# A minibinder against the transcriptional regulator ClgR

The starting design is a 94-residue helical minibinder that rests its first two helices against ClgR, a transcriptional regulator from Actinomycetes.

Target sequence, possibly a single domain: MVGDQLRRRRHHRDETLTETAGNAGVSPQYLSEVERGLKEPSSEMIAAIAGALDTSLIELTSAVADELRQTTAAPASAAVSVARGAFALAA

Starting binder: SYLRRRAYYYGERAAGYTLRDLMLASRNGAPPAALLKLVNQLLAGDPDQAPPREVTAYLTRRERRRRRRQRRRQFYYFRRYRYYARLARRAENQ

Structure prediction before any mutation:
């Protein structure tokens, strides 16, 4: 989920593991493991990787939520539509 | 905008803890429905609630202990986020 979202963003930027990892201050091996879901980075490391990919943790969370809704086939919760307002500022 | 940047700063800190819990539970086999409940809890703005039981069932004893210690810090960041986000909306509407 989160790792796949990070990998997709890296690919959209046409960056190698080495380039993104260098910008984030981690090894390419560590980034690869995070993208494959084999590592659980600290909140600070997640933020560093997201920053290197020019995204935010809030954006990642929203993208993961959207993906999970599609995957679960669960009925949409009325309370979930409020979630856009909790972290999303008017753009 | 100073107020919006402050809100983003604290929101990012709070979201990081939830994203880590998501990654741990997902790695340990938590089903998508349980993971969705966890992220919805953050996005709905209620970090005071304990993680959904469906999620904690997929955390190890060590992971649950770490989560418990970090819950107070996440709550602090989320309160600050709400404070600055509210001020930013008020300033932009006034």
């Amino acid at each position: 989920m989160v790792g796949d979202q990070l990998r997709r963003r890296r690919h959209h930027r046409d960056e190698t593991l080495t380039e993104t990892a260098g910008n984030a201050g981690v090894s390419p091996q560590y980034l690869s493991e995070v993208e494959r879901g084999l590592k659980e980075p600290s909140s600070e490391m997640i933020a560093a990787i997201a920053g290197a990919l020019d995204t935010s943790l809030i954006e990642l969370t929203s993208a993961v939520a959207d993906e999970l809704r599609q995957t679960t086939a669960a009925p949409a919760s009325a309370a979930v539509s409020v979630a856009r307002g909790a972290f999303a500022l008017a753009a | 905008s100073y107020l919006r940047r402050r809100a983003y700063y604290y929101g990012e800190r709070a979201a990081g803890y939830t994203l880590r819990d998501l990654m741990l539970a997902s790695r340990n086999g938590a089903p998508p429905a349980a993971l969705l409940k966890l992220v919805n809890q953050l996005l709905a703005g209620d970090p005071d609630q304990a993680p959904p039981r469906e999620v904690t069932a997929y955390l190890t004893r060590r992971e649950r202990r770490r989560r418990r210690r970090q819950r107070r810090r996440q709550f602090y960041y989320f309160r600050r986020y709400r404070y600055y986000a509210r001020l930013a909306r008020r300033a932009e509407n006034q």

On the binder's first helix, Glu12 hydrogen-bonds to the backbone of target Leu57 and Ile58. Binder Leu19 and Met23 cover a largely hydrophobic patch of target Val2, Pro41, Ile46, Leu57 and Thr61, while binder Arg20, Leu24 and Arg27 face the target loop around Glu40. The second helix follows the target helix bearing Thr61, Ala65 and Leu68.

All structures here are predicted, and every outcome is computed from them rather than measured. Each step changes the template, meaning the best design so far.

Step 1. E12Y+L24I+L36R replaces the glutamate bonded to the backbone of target Leu57 and Ile58, a leucine on target Glu40 and another on target Ala65, Leu68 and Arg69. The design ranks far worse. No reliable pose emerges, so there are no new contacts to read. Losing the backbone bonds is a plausible cause, as is putting a charge on a hydrophobic face.

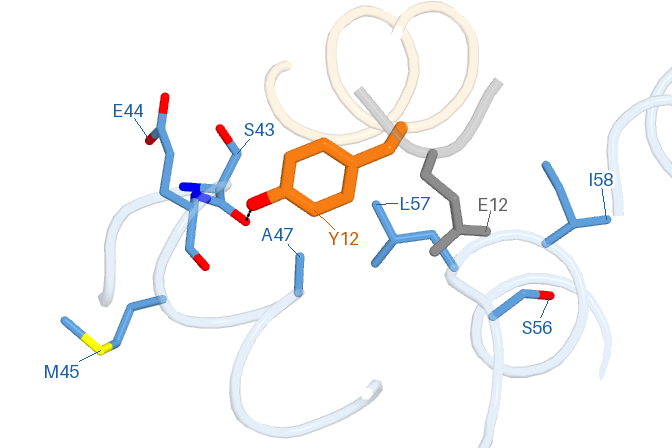
E12Y near target Ser56, Leu57 and Ile58, with the old side chain gray, the new one orange and target residues blue. These views use one predicted model apiece and draw its polar contacts as dashes; a bond that most other predictions lack is treated as absent in the text.

Step 2. In L24H+R27L+N40Y, the old leucine lies against target Glu40, the arginine forms a salt bridge with it, and the asparagine grazes target Arg69. This ranks far worse, and the binder cannot be placed with confidence. Disturbing two partners of target Glu40 at once may be responsible.

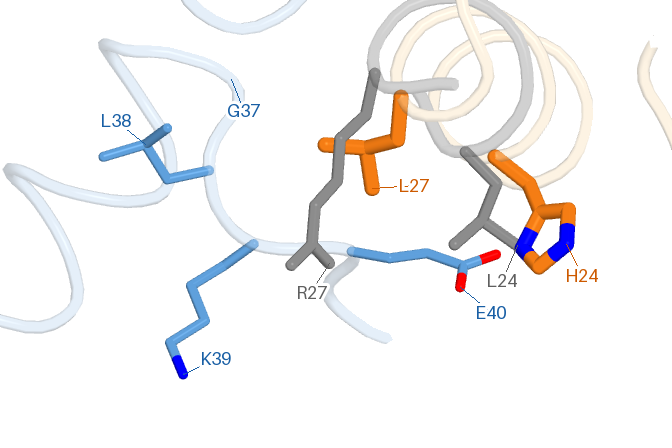
R27L and L24H beside target Gly37, Leu38, Lys39 and Glu40.

Step 3. L19Y+M23E+N40M alters the leucine on target Ile46, Leu57 and Thr61, the methionine on target Val2 and Pro41, and the same peripheral asparagine. The result ranks far worse, with no dependable pose. A carboxylate and a bulky phenol probably suit this greasy patch poorly, though neither is tested alone.

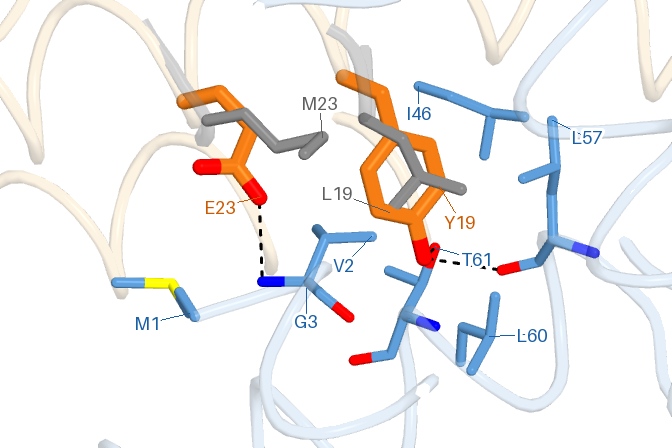
L19Y and M23E with target Val2, Ile46, Leu57 and Thr61.

Step 4. L22Y enlarges a side chain resting on target Val64. It ranks about the same and is not kept. The tyrosine retains that contact and reaches target Met1, Val2 and Leu68, so there appears to be room for a ring but little to gain from it.

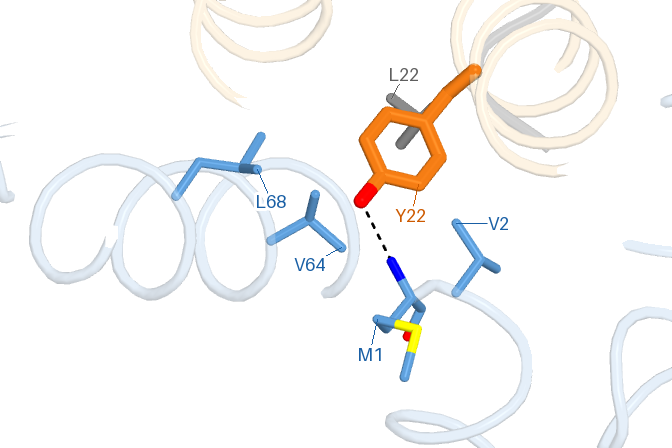
L22Y among target Met1, Val2, Val64 and Leu68.

Step 5. R4F+L22W+N40L revisits the leucine on target Val64, along with an arginine lacking steady contact and the asparagine near target Arg69. The combination ranks far worse and leaves the pose uncertain. Tryptophan may overfill a space that accepts tyrosine, but this step also shares the loss of binder Asn40 with steps 2 and 3.

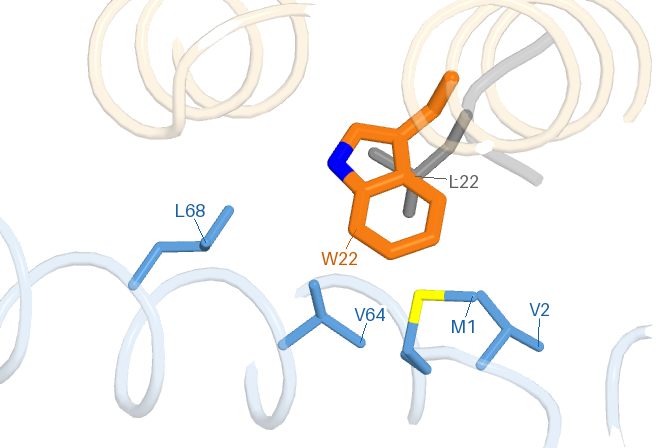
L22W with target Met1, Val2, Val64 and Leu68.

Step 6. R20F puts a ring in place of the arginine lying on target Ser42. The ranking is essentially unchanged, and the template stays. Phenylalanine spreads over target Glu40, Pro41 and Ser42 while binder Tyr17 leaves target Ser43, perhaps an even trade.

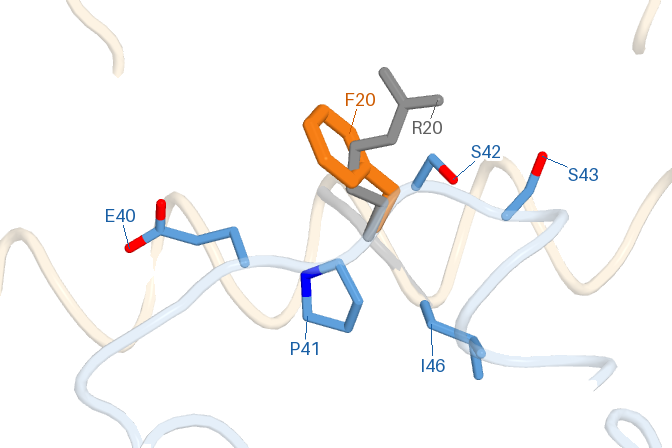
R20F alongside target Glu40, Pro41, Ser42 and Ser43.

Step 7. D21G removes a first-helix side chain that has no steady contact with the target. It ranks far better and becomes the template. The glycine makes no steady contact either, but binder Glu12 and Ala15 now meet target Ile58, and binder Leu19 reaches target Val2. Binder Tyr17 and Leu22 lose their packing on target Ser43 and Val64, and binder Arg27 loses its salt bridge. The helix seems to settle differently, whether from lost charge or added flexibility; the contacts do not say which.

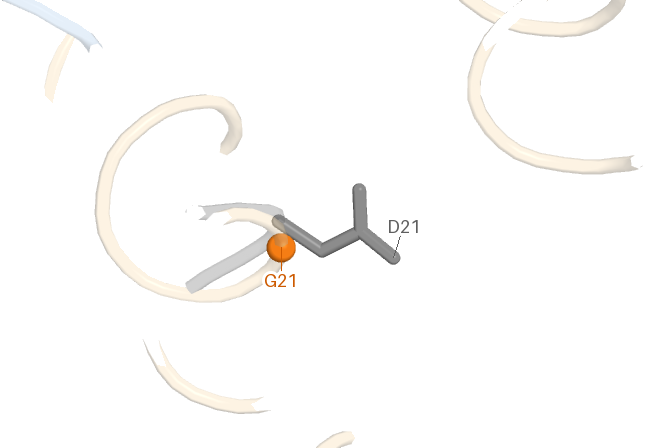
D21G, with no target residue close enough to be drawn.

Step 8. Y8H+R20K+L38F changes a tyrosine skimming target Ser56, Ile58 and Ala90, an arginine on the target loop, and a leucine without steady contact. In this template the arginine pairs with target Glu40, bonds to the Pro41 backbone and lies on Ser42 and Ser43. The design ranks worse. Lysine keeps both polar links but not the serine packing, and binder Val39 leaves target Ala65. Those losses may matter, but cannot be assigned to one change.

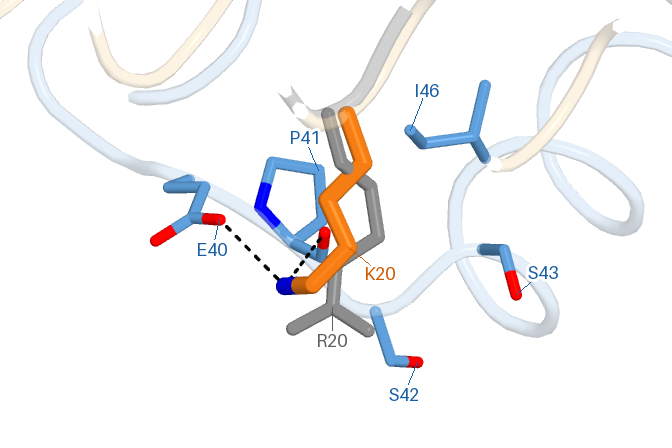
R20K facing target Glu40, Pro41, Ser42 and Ser43.

Step 9. A50E adds a charge at a binder loop position with no steady target contact. It ranks level with the template and is set aside. Binder Tyr8 and Leu35 pick up target Ile58 and Met1, but the glutamate stays out of the interface, which probably explains the indifference.

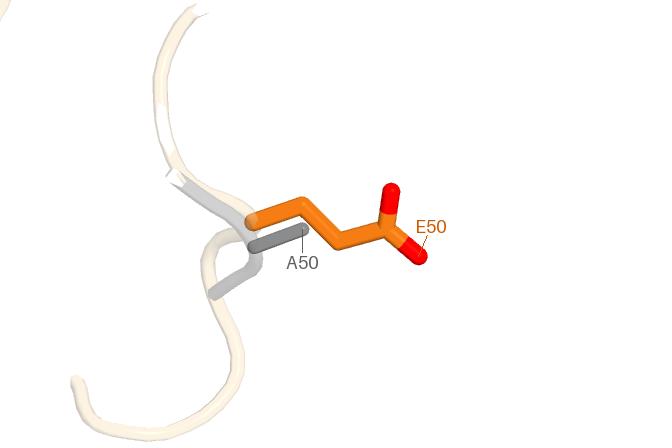
A50E, with no target residue near enough to show.

Step 10. A15W+Y17M+A33Y replaces an alanine tucked against target Leu57 and Ile58, plus residues that only brush target Ser43 and Thr72. It ranks far worse. Tryptophan adds target Thr61, but binder Glu12, Arg20 and Leu43 lose packing on target Ile58, Ser43 and Val82, respectively. The large ring may prop the surfaces apart.

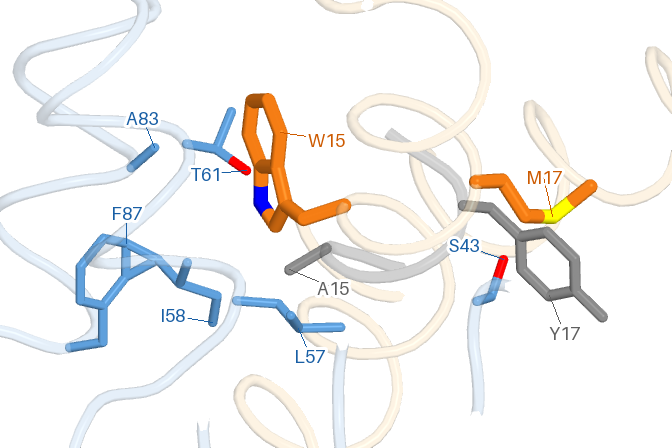
A15W and Y17M with target Ser43, Leu57, Ile58 and Thr61.

Step 11. Y8F+L19G+L24F involves the lightly touching tyrosine, the leucine now surrounded by target Val2, Ile46, Leu57, Leu60 and Thr61, and the leucine on target Glu40. This variant ranks far worse and yields no trustworthy pose. The likeliest cause is the hollow that glycine would leave in the middle of the hydrophobic patch.

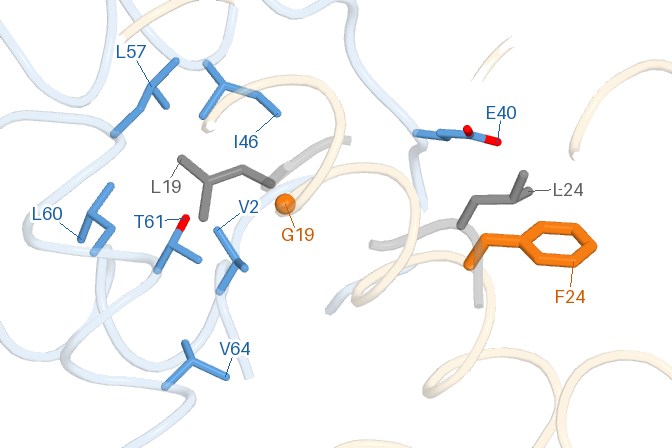
L19G and L24F with target Val2, Glu40, Ile46, Leu57 and Leu60.

Step 12. F78Y+Y81V+A85I moves to the binder's fourth helix, whose old residues cover target Ala86, Phe87, Leu89 and Ala90, the tyrosine also bonding to the backbone there. The design ranks far worse. Binder Tyr78 and Val81 make no steady contact, and Ile85 only grazes target Ala86. Binder Arg20 also loses its salt bridge, suggesting that release of the target's tail accompanies a wider rearrangement.

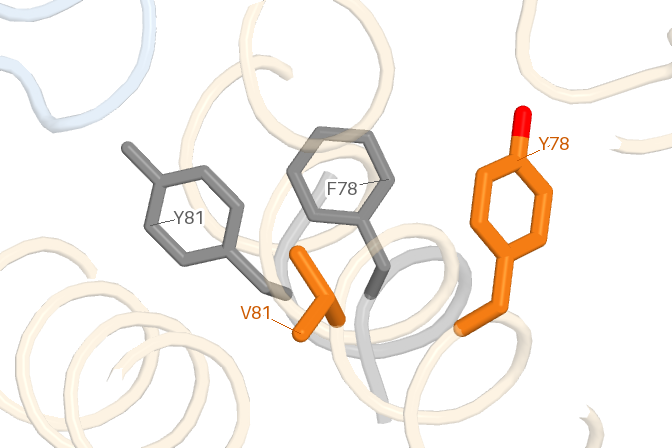
Y81V and F78Y, with the old binder laid onto the new pose and no target residue close enough to draw.

Step 13. G11A+Q70Y+Y81F changes a glycine just touching target Ile58 and Phe87, a glutamine just touching target Glu40, and the tyrosine bonded to the tail. The ranking hardly moves, so nothing is carried forward. Alanine settles on target Ile58 and Phe87, while phenylalanine gives up the hydrogen bonds but covers target Ala86, Phe87 and Leu89. The hydroxyl looks dispensable, unless the other changes compensate.

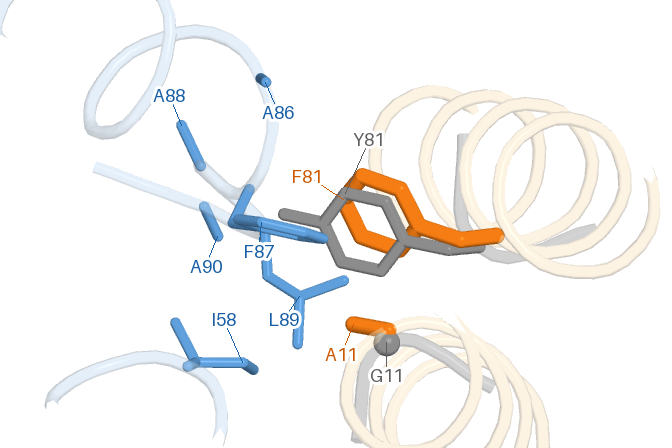
Y81F and G11A with target Ile58, Ala86, Phe87 and Leu89.

Step 14. G11R changes only that glycine beside target Ile58 and Phe87. It ranks far worse. Arginine lies against target Ile58, while binder Glu12 loses its packing there and binder Leu24 and Leu43 leave target Glu40 and Val82. A new salt bridge from binder Arg13 to target Glu44 does not make up for it. The site seems too tight or too nonpolar for a long, charged side chain.

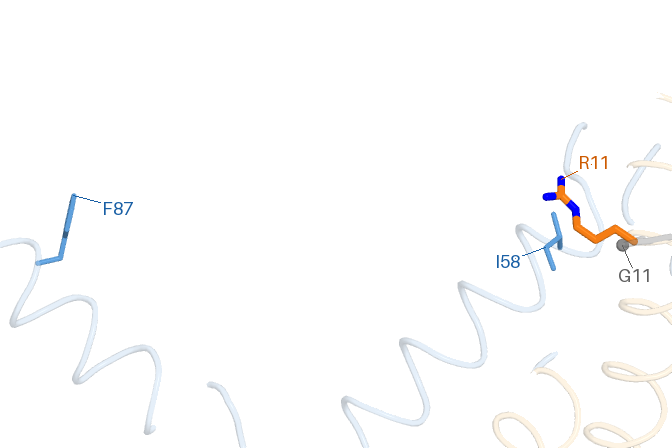
G11R next to target Ile58 and Phe87.

Step 15. R20K+A33V+Y81E replaces the arginine on the target's Glu40 loop, an alanine near target Thr72, and the tyrosine on the tail. This ranks about even and is not adopted. Lysine reproduces the arginine's contacts, so it may not have caused the drop in step 8. Glutamate lies on target Phe87 and Ala88 and bonds to the latter's backbone, suggesting that reaching the tail matters more than having a ring.

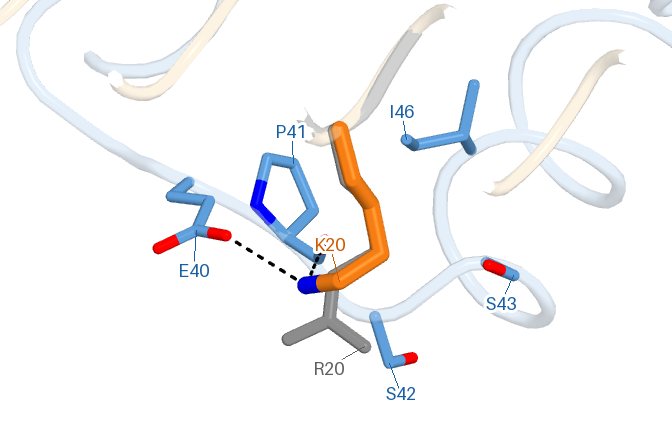
R20K with target Glu40, Pro41, Ser42, Ser43 and Ile46.

Step 16. E12L+R27S+R66H exchanges the glutamate bonded to target Leu57 and Ile58, an arginine now on target Leu38 and Lys39, and another paired with target Glu40. It ranks far worse, with no convincing pose. As in step 1, the replacement at binder position 12 cannot mimic a carboxylate, though losing the arginines could also contribute.

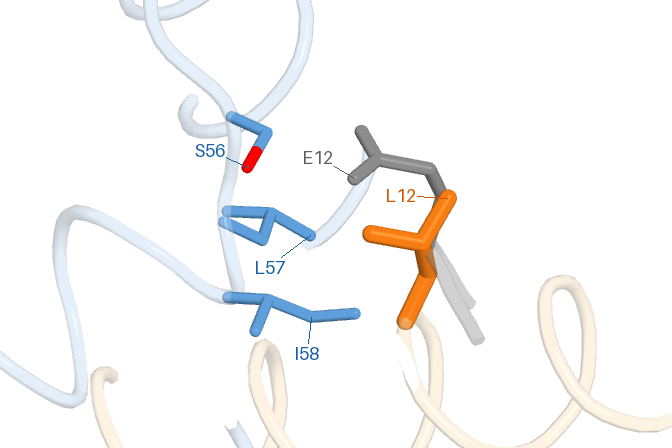
E12L at target Ser56, Leu57 and Ile58.

Step 17. A50E+R66K+Q74H changes the fourth-helix arginine paired with target Glu40 and two residues without steady contact. The design ranks better, and all three changes enter the template. Lysine keeps the salt bridge, and the other two remain off the interface. Binder Ala15 gains a backbone hydrogen bond to target Thr61 and contact with target Phe87, and binder Arg20 bonds to target Ser43, while binder Tyr81 releases target Ala90. A subtle reseating may explain the gain. A50E alone makes no difference in step 9, so the other changes or the combination presumably matter.

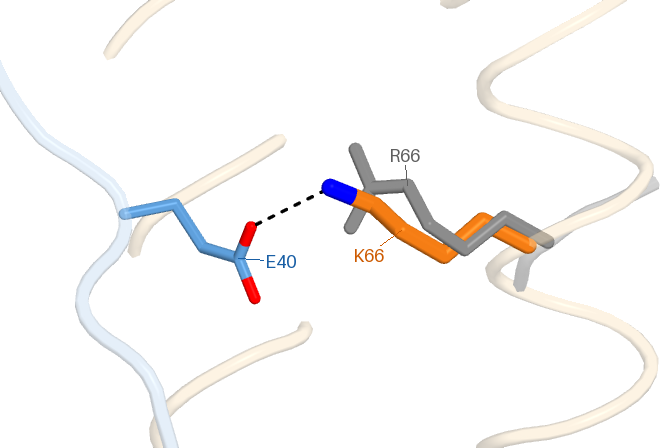
R66K opposite target Glu40.

Step 18. G11I+L35M+V39M replaces the glycine near target Ile58 and Phe87 and two second-helix residues on target Leu68 and Ala65. It ranks far worse. Isoleucine meets target Ile58, Val82 and Ala86, and the methionines add target Met1, Val64 and Ala79. However, binder Glu12 loses its packing on target Ile58, and binder Ala15 loses both recent gains. Bulk at binder position 11 is the likely problem, consistent with step 14.

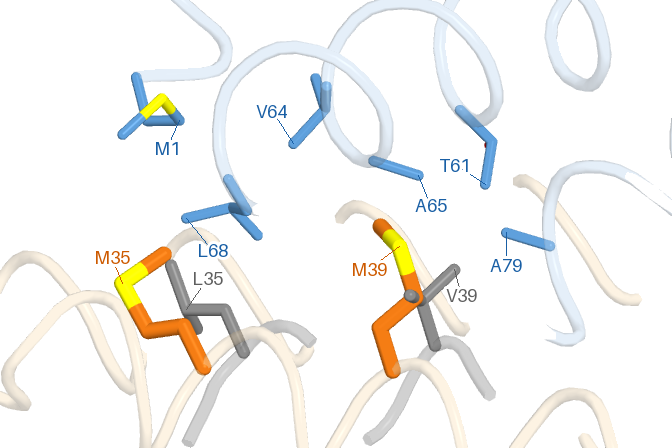
V39M and L35M with target Met1, Val64, Ala65, Leu68 and Ala79.

Step 19. P32H replaces a proline in glancing contact with target Met1, Leu68 and Thr72. It ranks much the same, leaving the template in place. Histidine lies more fully on target Met1 and Leu68, but as in step 4, extra contact at this edge seems to count for little.

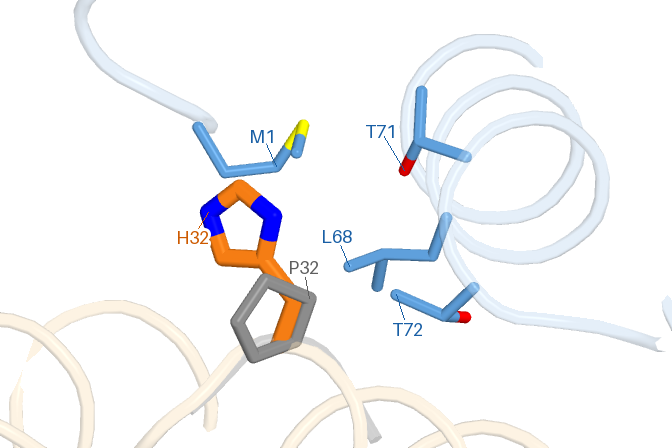
P32H near target Met1, Leu68, Thr71 and Thr72.

The best design is the template from step 17, carrying D21G+A50E+R66K+Q74H. It ranks far better than the start, and its interface is predicted with confidence.

Final binder: SYLRRRAYYYGERAAGYTLRGLMLASRNGAPPAALLKLVNQLLAGDPDQEPPREVTAYLTRRERRKRRRQRRRHFYYFRRYRYYARLARRAENQ

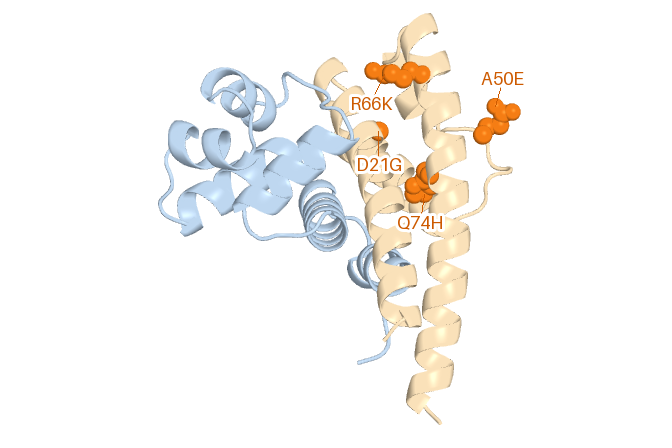
The whole final complex, with the target pale blue, the binder pale orange and the side chains that differ from the start as orange spheres.

The predictions favor a binder whose first helix sits closely against target Leu57, Ile58 and Thr61. That means glutamate at binder position 12 to bond with the target backbone, and hydrophobic side chains like Leu19 and Met23 over the patch around target Val2 and Ile46. It also means glycine or alanine at binder position 11 and a small residue at 15. Glycine in place of binder Asp21 gives the clearest gain, apparently indirectly. The evidence for positions 12, 15, 19 and 23 comes from combined changes, so it is less certain.

Around this core, the favored models offer target Glu40 positive partners at binder positions 20 and 66, although phenylalanine is tolerated at 20 in the starting design. Aliphatic residues at binder positions 35, 36 and 39 follow the target helix. Binder Leu43, Phe78 and Ala85 meet the target's C-terminal stretch, along with position 81, where tyrosine, phenylalanine and glutamate all reach.

The predictions argue against bulk at binder positions 11 and 15, loss of the carboxylate at 12, a charge or a cavity in the hydrophobic patch, and changes that release the target's tail. Added contacts alone bring no predicted benefit, and designs that gain them while unseating the first helix rank far worse.